Mutating an antibody Fv against a TIGR02450 family Trp-rich protein

The target was a TIGR02450 family Trp-rich protein from Pseudomonadota, or possibly one domain of it. Its binding site centred on a basic stretch of loop and helix beside a patch of leucines and tryptophans.

Target sequence: MDAMTTKPAPVPRLSPRKLRLSKWTAVAPSNKEKHFLVVELVEPVREGGVVEEIVLEAVHSRRRQTMPWRALTDAASWRQGWL

Starting heavy-chain and light-chain variable domains: VH: EVQLVESGGGLVQPGGSLRLSCAASGFTFSEYVMNWVRQAPGKGLEWVGEIVTKLKRYTTHYAESVKGRFTISRDDSKNSLYLQMNSLKTEDTAVYYCARLIIEPPEYGLGQFYLDPWGQGTTVTVSS VL: DIVMTQTPLSLSVTPGQPASISCKSSQSLLDVFGNNGLNWVLQKPGQSPQRLIYEASNRASGVPDRFSGSGSGTDFTLKISRVEAEDVGVYYCMQDLDYFTFGQGTKLEIK

A model of the two together, with the target as the first chain:
Amino acid sequence: MDAMTTKPAPVPRLSPRKLRLSKWTAVAPSNKEKHFLVVELVEPVREGGVVEEIVLEAVHSRRRQTMPWRALTDAASWRQGWL
Amino acid sequence: EVQLVESGGGLVQPGGSLRLSCAASGFTFSEYVMNWVRQAPGKGLEWVGEIVTKLKRYTTHYAESVKGRFTISRDDSKNSLYLQMNSLKTEDTAVYYCARLIIEPPEYGLGQFYLDPWGQGTTVTVSS
Amino acid sequence: DIVMTQTPLSLSVTPGQPASISCKSSQSLLDVFGNNGLNWVLQKPGQSPQRLIYEASNRASGVPDRFSGSGSGTDFTLKISRVEAEDVGVYYCMQDLDYFTFGQGTKLEIK
């Protein structure tokens, strides 16, 4: 597609606050951690900055990890809901 | 029982300043993101800005039309929300509402936003 | 800022007849997960706005099925299949991808 080679792709839009308490399933679970919950948004340090990261919690182990929220857009890794 | 009551509206000259207040009752005020929304005469609703909770360091966000001129603050010990309006322009003439943000937890998919409740509004008139 | 444009701004309808309201946004409201950040709200006379439709097409709880929303990206429509007297008020579309922006409103009146 010529459009992909001539212009930078727009930054995908989302209000990251919609992610809070959202439910996710790992497509390829490890450590028996299949179901996850977004428990927190990481607020930017600079006033006026944008949320780039979230805290994701494995439901079973309660293990938390901080990650870029855009990682959830990878359908090879994540599905919406507890499937 | 959940209520928001605005006050502090009035007549002010262009270039002037005014401070609006919003008194909250019937809910745990400190746990909610609070918003200001306005409606100019004969016009639709315009979102003005928000202030987040203490946990999120009271971060504020504003519509471009008011950025740099308006400041939102809150006092959780008084269940009160404030809008400091400086460098007022005639286009700032409106009824000003405070409103509580609800983020409805998702059953599946993503969360849903809406404003509930709204106050009754307070009128600001900016005129020579 | 995302600009929301509604048409018509005023609509006078005989009870039992359909009504249709258009909303256009200056930018796509599709988010990265394929959802539209487009809502419809109704402000009845003397009341605060109430939610009708979220994510372009989903009815909020308690909203009659005569209300329906459709569209995607930049073009959206609210339809009322049979207008009733209680439907009077001002209808707003509202985006929620970048804080909030409302359309100008559409005043619905009964003839």

Numbering runs sequentially along each chain, and residues given without a chain name belong to the target. All structures and outcomes here came from computational prediction and assessment of the interface, and none was measured.

In the starting model, heavy-chain Glu50 formed a salt bridge with Arg17, light-chain Asp96 with Lys18, and light-chain Asp98 with Arg13. Light-chain Val32 and light-chain Phe33 covered the hydrophobic patch. Each variant was made from, and compared with, the working design, meaning the best design up to that point.

1. The predicted effect of heavy-chain Leu110Ile with light-chain Ser28Arg on binding was strongly detrimental. The leucine, in CDR-H3, had rested against Lys18, while the serine, in CDR-L1, had no lasting contact. The variant could not be placed reliably on the target, so its contacts offered no explanation. Added positive charge near a basic site may have been unfavorable, but neither mutation was tested alone.

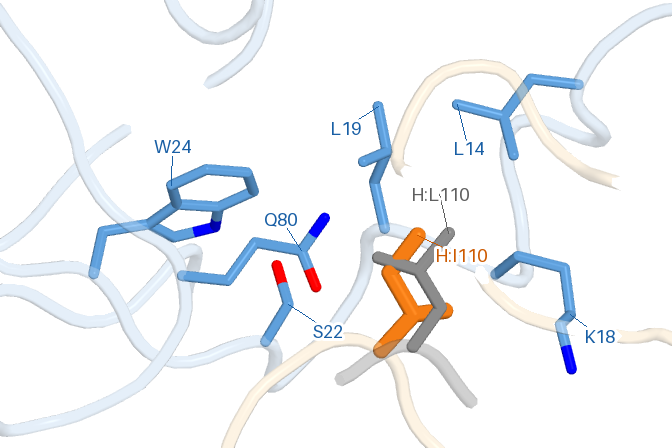
Heavy-chain Leu110Ile near Lys18, Leu19 and Trp24, with the old side chain gray, the new one orange and target residues blue. The close-ups each come from a single predicted structure, whose polar contacts are dashed; the description keeps to bonds found in a majority of the models.

2. Carrying heavy-chain Glu107Gly and light-chain Leu97Phe, the binder improved in predicted binding, and both mutations entered the working design. The glutamate had only grazed Lys23, and the glycine made no steady contact. In CDR-L3, the leucine had skimmed Arg13, Leu14 and Ser15, whereas the phenylalanine packed against them and hydrogen-bonded to Ser15 through its backbone. The larger ring plausibly fitted better, although its contribution was not isolated. The pose also shifted, bringing heavy-chain Leu55 onto Trp82 and letting heavy-chain Lys56 hydrogen-bond to the backbones of Arg20 and Val38.

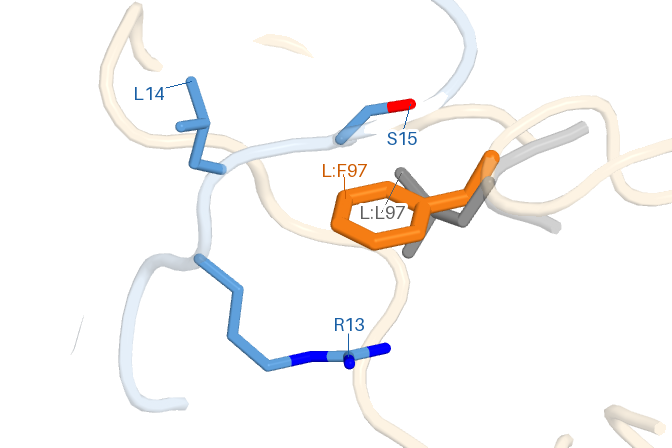
Light-chain Leu97Phe beside Arg13, Leu14 and Ser15.

3. According to the structural model, heavy-chain Ile103Val with light-chain Tyr99Phe left binding about the same, and the working design stayed as it was. Neither the isoleucine nor the valine held a contact in this pose. Both aromatic rings lay against Arg17, although a backbone hydrogen bond to it disappeared. The tyrosine hydroxyl therefore seemed dispensable.

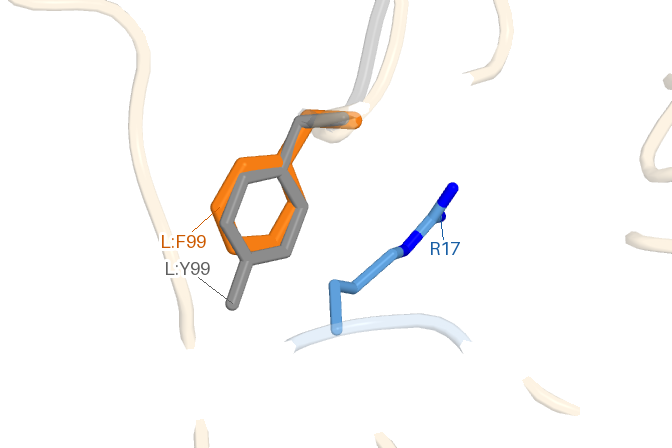
Light-chain Tyr99Phe beside Arg17.

4. As a result of heavy-chain Pro105Thr and light-chain Asp96Gln, much predicted affinity was lost. Unlike the proline, the threonine engaged Leu21 through Lys23 with packing and hydrogen bonds. The neutral glutamine, however, gave up the aspartate's salt bridge with Lys18, and the pose moved. The new contacts probably could not compensate for that lost charge pair.

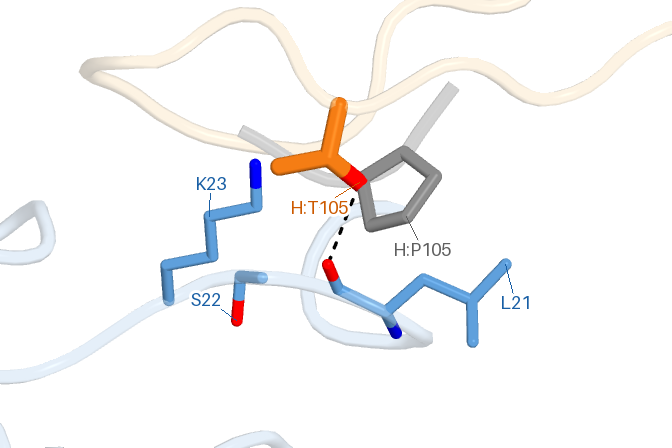
Heavy-chain Pro105Thr beside Leu21, Ser22 and Lys23.

5. Heavy-chain Leu101Asp with light-chain Asp96Gly was a loser for predicted binding, by a wide margin. The leucine had lightly touched Arg17, and the original aspartate had paired with Lys18. No dependable pose emerged. Glycine cannot supply that salt bridge, which fitted the previous result, but the new charge in CDR-H3 could also have contributed.

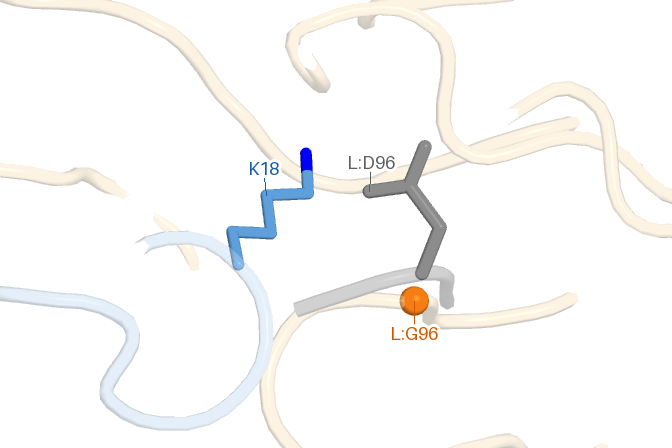
Light-chain Asp96Gly beside Lys18, with the variant laid onto the earlier pose.

6. Heavy-chain Phe113Asn, within CDR-H3, disfavored binding in the model. The phenylalanine had packed against Arg17, Lys18 and Leu21, while the asparagine only brushed the first two in a shifted pose. Arginine and lysine have long hydrocarbon stems beneath their charges, and a broad ring likely covered these better than a small amide could.

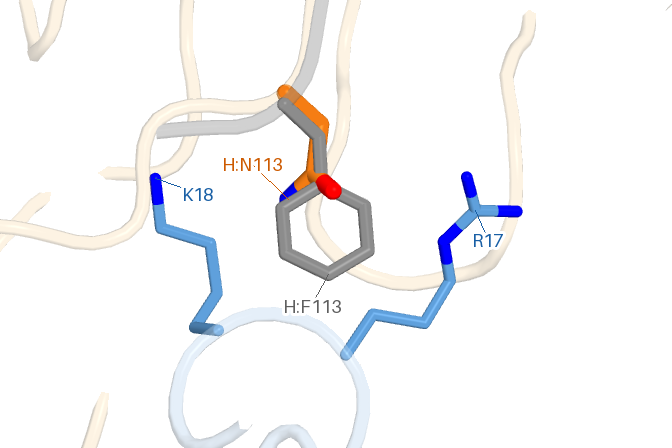
Heavy-chain Phe113Asn beside Arg17 and Lys18.

7. The computed effect of heavy-chain Val52Gln with light-chain Val32Ile was severely detrimental. In CDR-H2, the polar glutamine lost the valine's hydrophobic contact with Leu21. In CDR-L1, the isoleucine kept the backbone hydrogen bond with Arg13 and the packing on Arg13, Leu14 and Trp69, but lost Pro12. Either loss could have mattered, and this variant could not separate them.

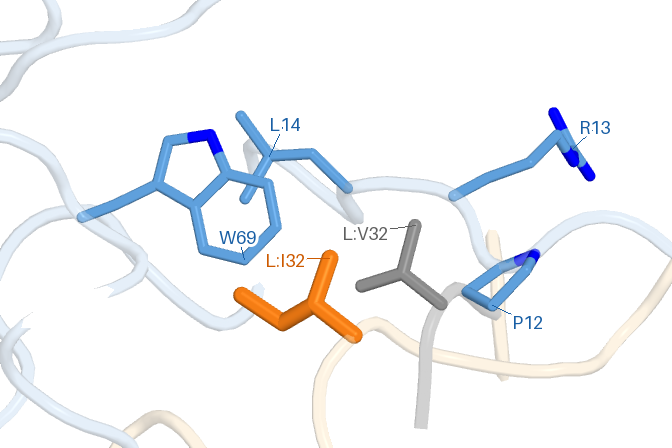
Light-chain Val32Ile among Pro12, Arg13, Leu14 and Trp69.

8. With heavy-chain Glu50Gln, the binder was greatly impaired in predicted binding relative to the working design. The salt bridge from CDR-H2 to Arg17 dwindled to a glancing contact, and the pose changed. Glutamine has nearly the shape of glutamate without its charge, so this single mutation pointed to the negative charge as the important property.

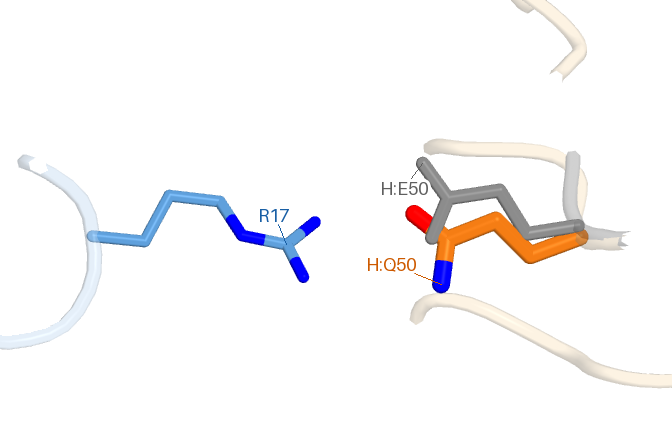
Heavy-chain Glu50Gln beside Arg17.

9. In the structural model, light-chain Phe100Val decreased binding. Both side chains packed against Arg17, but heavy-chain Phe113 lost its contact with that arginine, and CDR-L1 lost contacts with Pro12 and Arg13. New polar contacts, including one from heavy-chain Asn35 to Arg17, did not make up the difference. An aromatic face may have suited the flat, cationic end of arginine better than valine did.

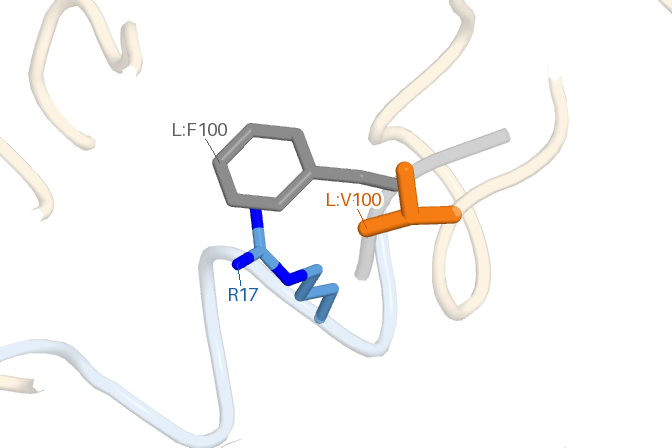
Light-chain Phe100Val beside Arg17.

10. Following light-chain Asp31Leu, predicted affinity fell sharply. The aspartate had scarcely met Pro12 and Arg13, whereas the leucine packed against Leu14, Ser15 and Lys18. Yet the binder moved, and the salt bridge between heavy-chain Glu50 and Arg17 broke. Extra local packing apparently came at the expense of a more valuable interaction, and removing an acid near a basic surface may have added to the cost.

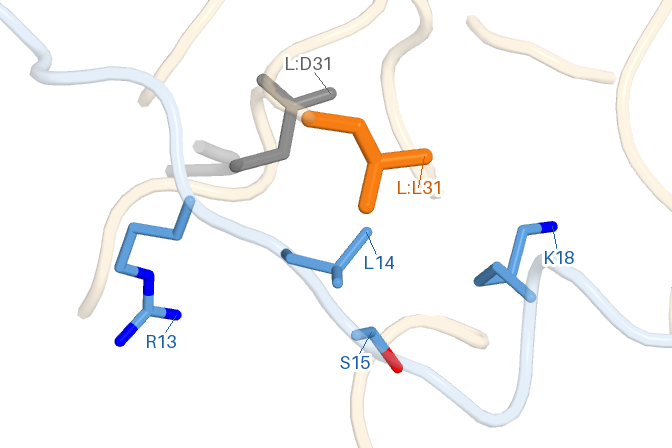
Light-chain Asp31Leu near Arg13, Leu14, Ser15 and Lys18.

11. Heavy-chain Gly111Gln with light-chain Phe97Glu came out a heavy loser for modelled binding. The glutamine, like the glycine, hydrogen-bonded to Lys18 through its backbone, and it added contacts with Lys18 and Arg20. The glutamate gained a salt bridge with Lys18 but lost the ring's hold on Leu14 and Ser15 as the pose shifted. That packing may have been worth more than another charge pair, although the glutamine could have shared the blame.

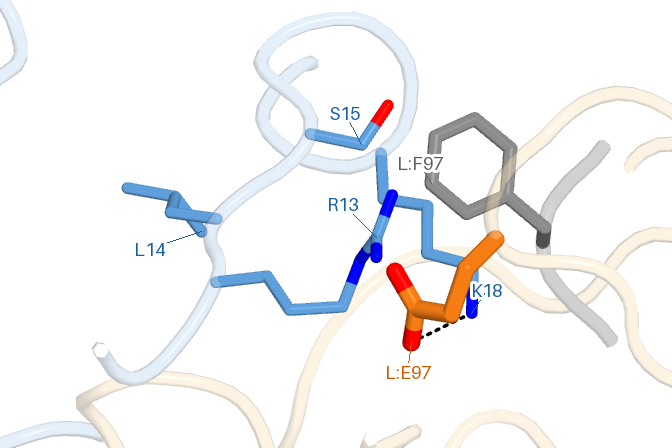
Light-chain Phe97Glu near Arg13, Leu14, Ser15 and Lys18.

12. Heavy-chain Gly109Asn and heavy-chain Gly111Tyr, both within CDR-H3, disfavored predicted binding. The asparagine, like the glycine before it, hardly reached Gln80. The tyrosine lay against Lys18 and Ser22, but the backbone hydrogen bond to Lys18 disappeared. The altered pose also put heavy-chain Lys56 close to the like-charged Arg20. Repulsion and reduced loop flexibility were both plausible causes.

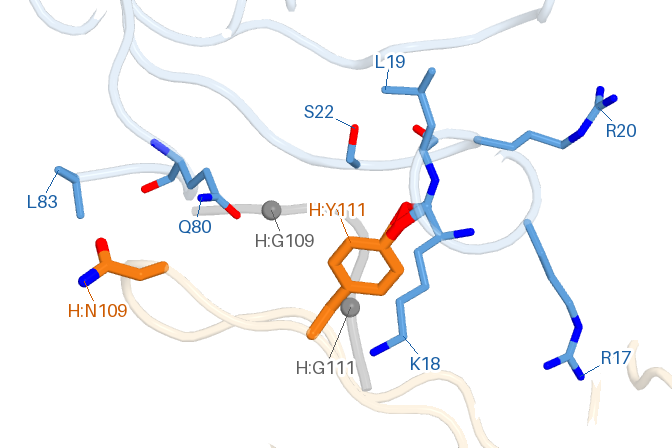
Heavy-chain Gly111Tyr and heavy-chain Gly109Asn near Lys18, Arg20, Ser22 and Gln80.

13. The effect of light-chain Leu30Ile with light-chain Phe97Tyr on predicted binding was highly detrimental. The leucine had packed against Pro12 and paired backbone to backbone with Arg13, and the isoleucine did neither. The tyrosine added hydrogen bonds to the backbones of Arg13 and Leu14 but lost the phenylalanine's packing on Leu14. Isoleucine branches closer to the main chain and may have disturbed the backbone pairing, though its effect was not isolated.

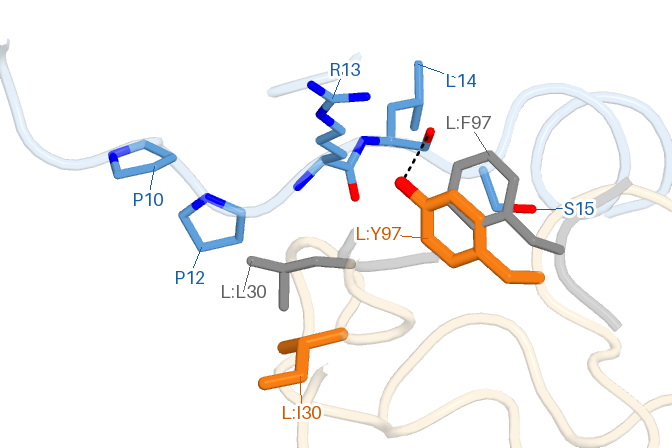
Light-chain Phe97Tyr and light-chain Leu30Ile along Pro12, Arg13, Leu14 and Ser15.

14. Bearing heavy-chain Leu101Lys and heavy-chain Phe113Asn, the binder was expected to bind far more weakly than the working design. The model found no trustworthy placement, so new contacts could not be read. Removing the ring from Arg17, Lys18 and Leu21 had already been unfavorable in variant 6. A lysine where the leucine had bordered Arg17 may have added repulsion.

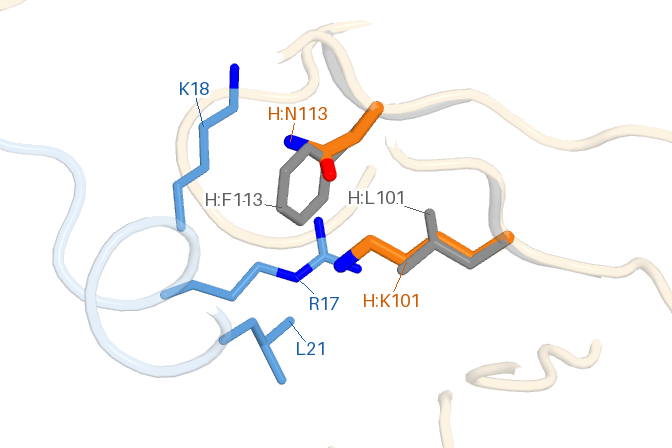
Heavy-chain Phe113Asn and heavy-chain Leu101Lys near Arg17, Lys18 and Leu21, with the variant laid onto the earlier pose.

15. According to the model, heavy-chain Gly109Met with light-chain Tyr99Pro greatly decreased binding. Where the glycine had just touched Gln80, the methionine reached Leu14, Lys18, Leu19 and Trp24, but largely took over contacts from heavy-chain Leu110. The proline lost the tyrosine's packing and backbone hydrogen bond with Arg17. Proline lacks both an aromatic ring and a backbone NH, which could explain the contrast with phenylalanine in variant 3.

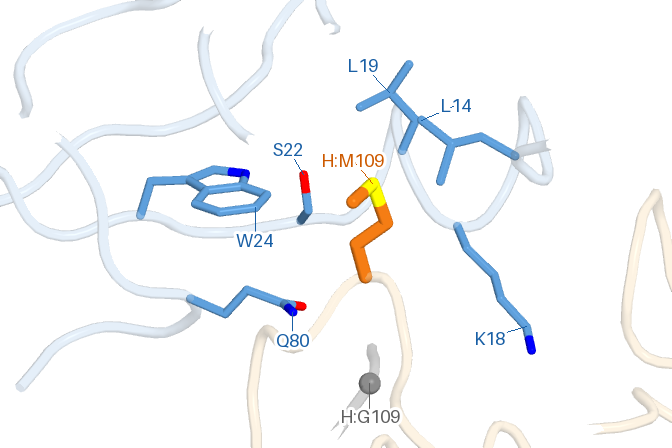
Heavy-chain Gly109Met near Leu14, Lys18, Leu19, Trp24 and Gln80.

16. As a result of heavy-chain Val52Leu and heavy-chain Leu110Gly, predicted affinity was gained, and both mutations were carried forward. The new leucine kept the valine's contact with Leu21. The glycine gave up packing on Lys18, Leu19 and Trp24, while light-chain Phe33 settled onto Leu19, Trp24 and Leu72. Trimming CDR-H3 may have cleared the patch for that ring, although neither mutation could be credited alone. The contact of heavy-chain Leu55 with Trp82, lost in many poorer variants, vanished here too and so seemed inessential.

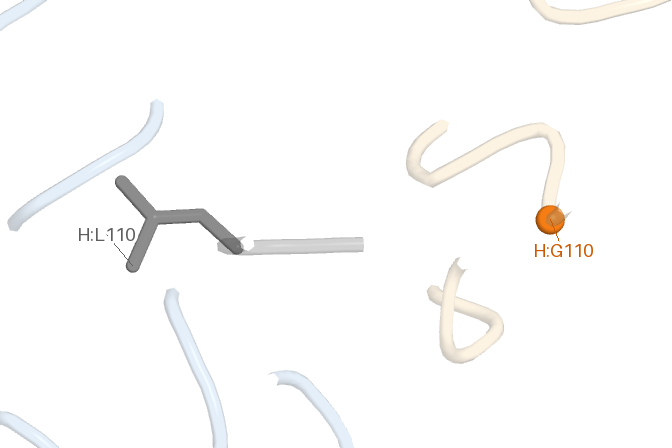
Heavy-chain Leu110Gly, with no target residue close enough to be drawn.

17. Light-chain Val32Ile, now on its own, was a loser for predicted binding by a large margin. As in variant 7, the isoleucine retained Arg13, Leu14 and Trp69 but lost Pro12. Nearby, light-chain Phe33 left Leu19, and light-chain Asn35 lost its hydrogen bond to Gln80. The position appeared too closely fitted to accept even one more carbon.

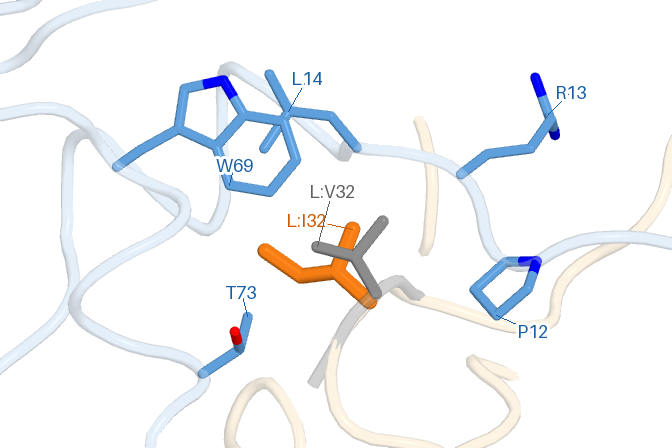
Light-chain Val32Ile among Pro12, Arg13, Leu14, Trp69 and Thr73.

18. Heavy-chain Tyr32Ser, within CDR-H1, favored binding in the model and joined the working design. Neither residue had a lasting contact with the target, so direct contacts did not explain the gain. Elsewhere, heavy-chain Glu104 gained hydrogen bonds to Gln80 and the Lys23 backbone, while heavy-chain Pro106 left Gln80. Removing the bulky ring may have allowed CDR-H3 to settle differently.

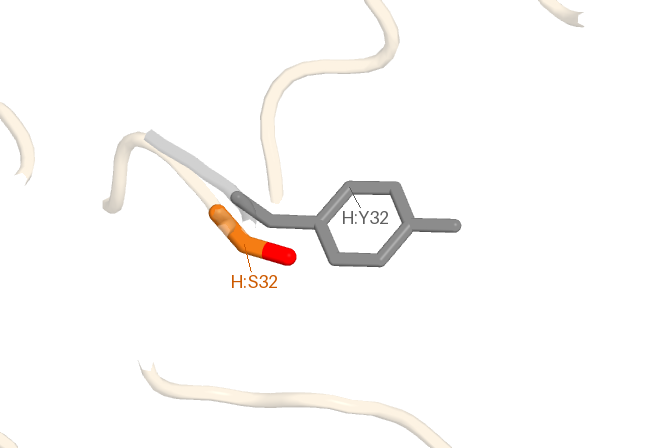
Heavy-chain Tyr32Ser, with no target residue close enough to be drawn.

The best design overall was variant 18, which combined the heavy-chain mutations Tyr32Ser, Val52Leu, Glu107Gly and Leu110Gly with light-chain Leu97Phe. Its predicted binding was far better than that of the starting design, and its interface was modelled with confidence.

Final sequences: VH: EVQLVESGGGLVQPGGSLRLSCAASGFTFSESVMNWVRQAPGKGLEWVGEILTKLKRYTTHYAESVKGRFTISRDDSKNSLYLQMNSLKTEDTAVYYCARLIIEPPGYGGGQFYLDPWGQGTTVTVSS VL: DIVMTQTPLSLSVTPGQPASISCKSSQSLLDVFGNNGLNWVLQKPGQSPQRLIYEASNRASGVPDRFSGSGSGTDFTLKISRVEAEDVGVYYCMQDFDYFTFGQGTKLEIK

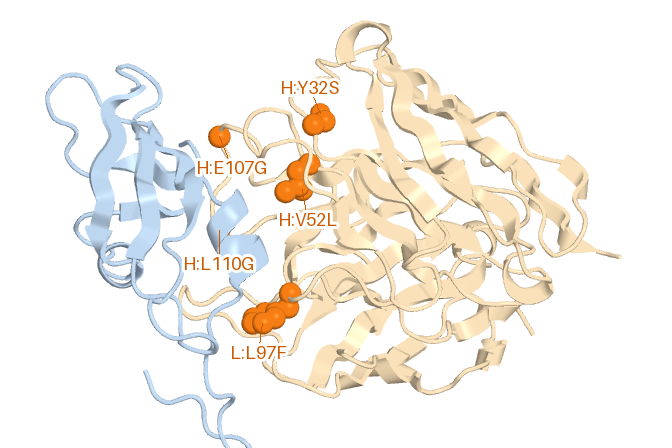
The whole final complex, with the target pale blue, the binder pale orange and side chains that differ from the start shown as orange spheres.

Taken together, the predictions favored a binder that met Arg17 and Lys18 with both acids and aromatic rings. Heavy-chain Glu50 and light-chain Asp96 supplied the salt bridges, while heavy-chain Phe113 and the rings at light-chain positions 99 and 100 supplied the packing. Along Pro12 to Ser15, they favored close fit and backbone hydrogen bonds from the light-chain residues Leu30, Val32 and Phe97, with aspartate retained at light-chain position 31. The hydrophobic surfaces were best served by light-chain Phe33 over Leu19, Trp24 and Leu72, and by an aliphatic side chain at heavy-chain position 52. Small residues were favored at heavy-chain position 32 and, in paired mutations, at heavy-chain positions 107 and 110, whose glycines finally bonded to the backbones of Trp82 and Gln80.

The predictions disfavored variants that neutralized the anchoring acids, removed the rings around Arg17, put isoleucine at light-chain position 30 or 32, or enlarged the glycines at heavy-chain positions 109 and 111, though several of these changes were seen only in pairs. New contacts did not improve predicted binding when they came with the loss of those salt bridges or of the close fit along Pro12 to Ser15.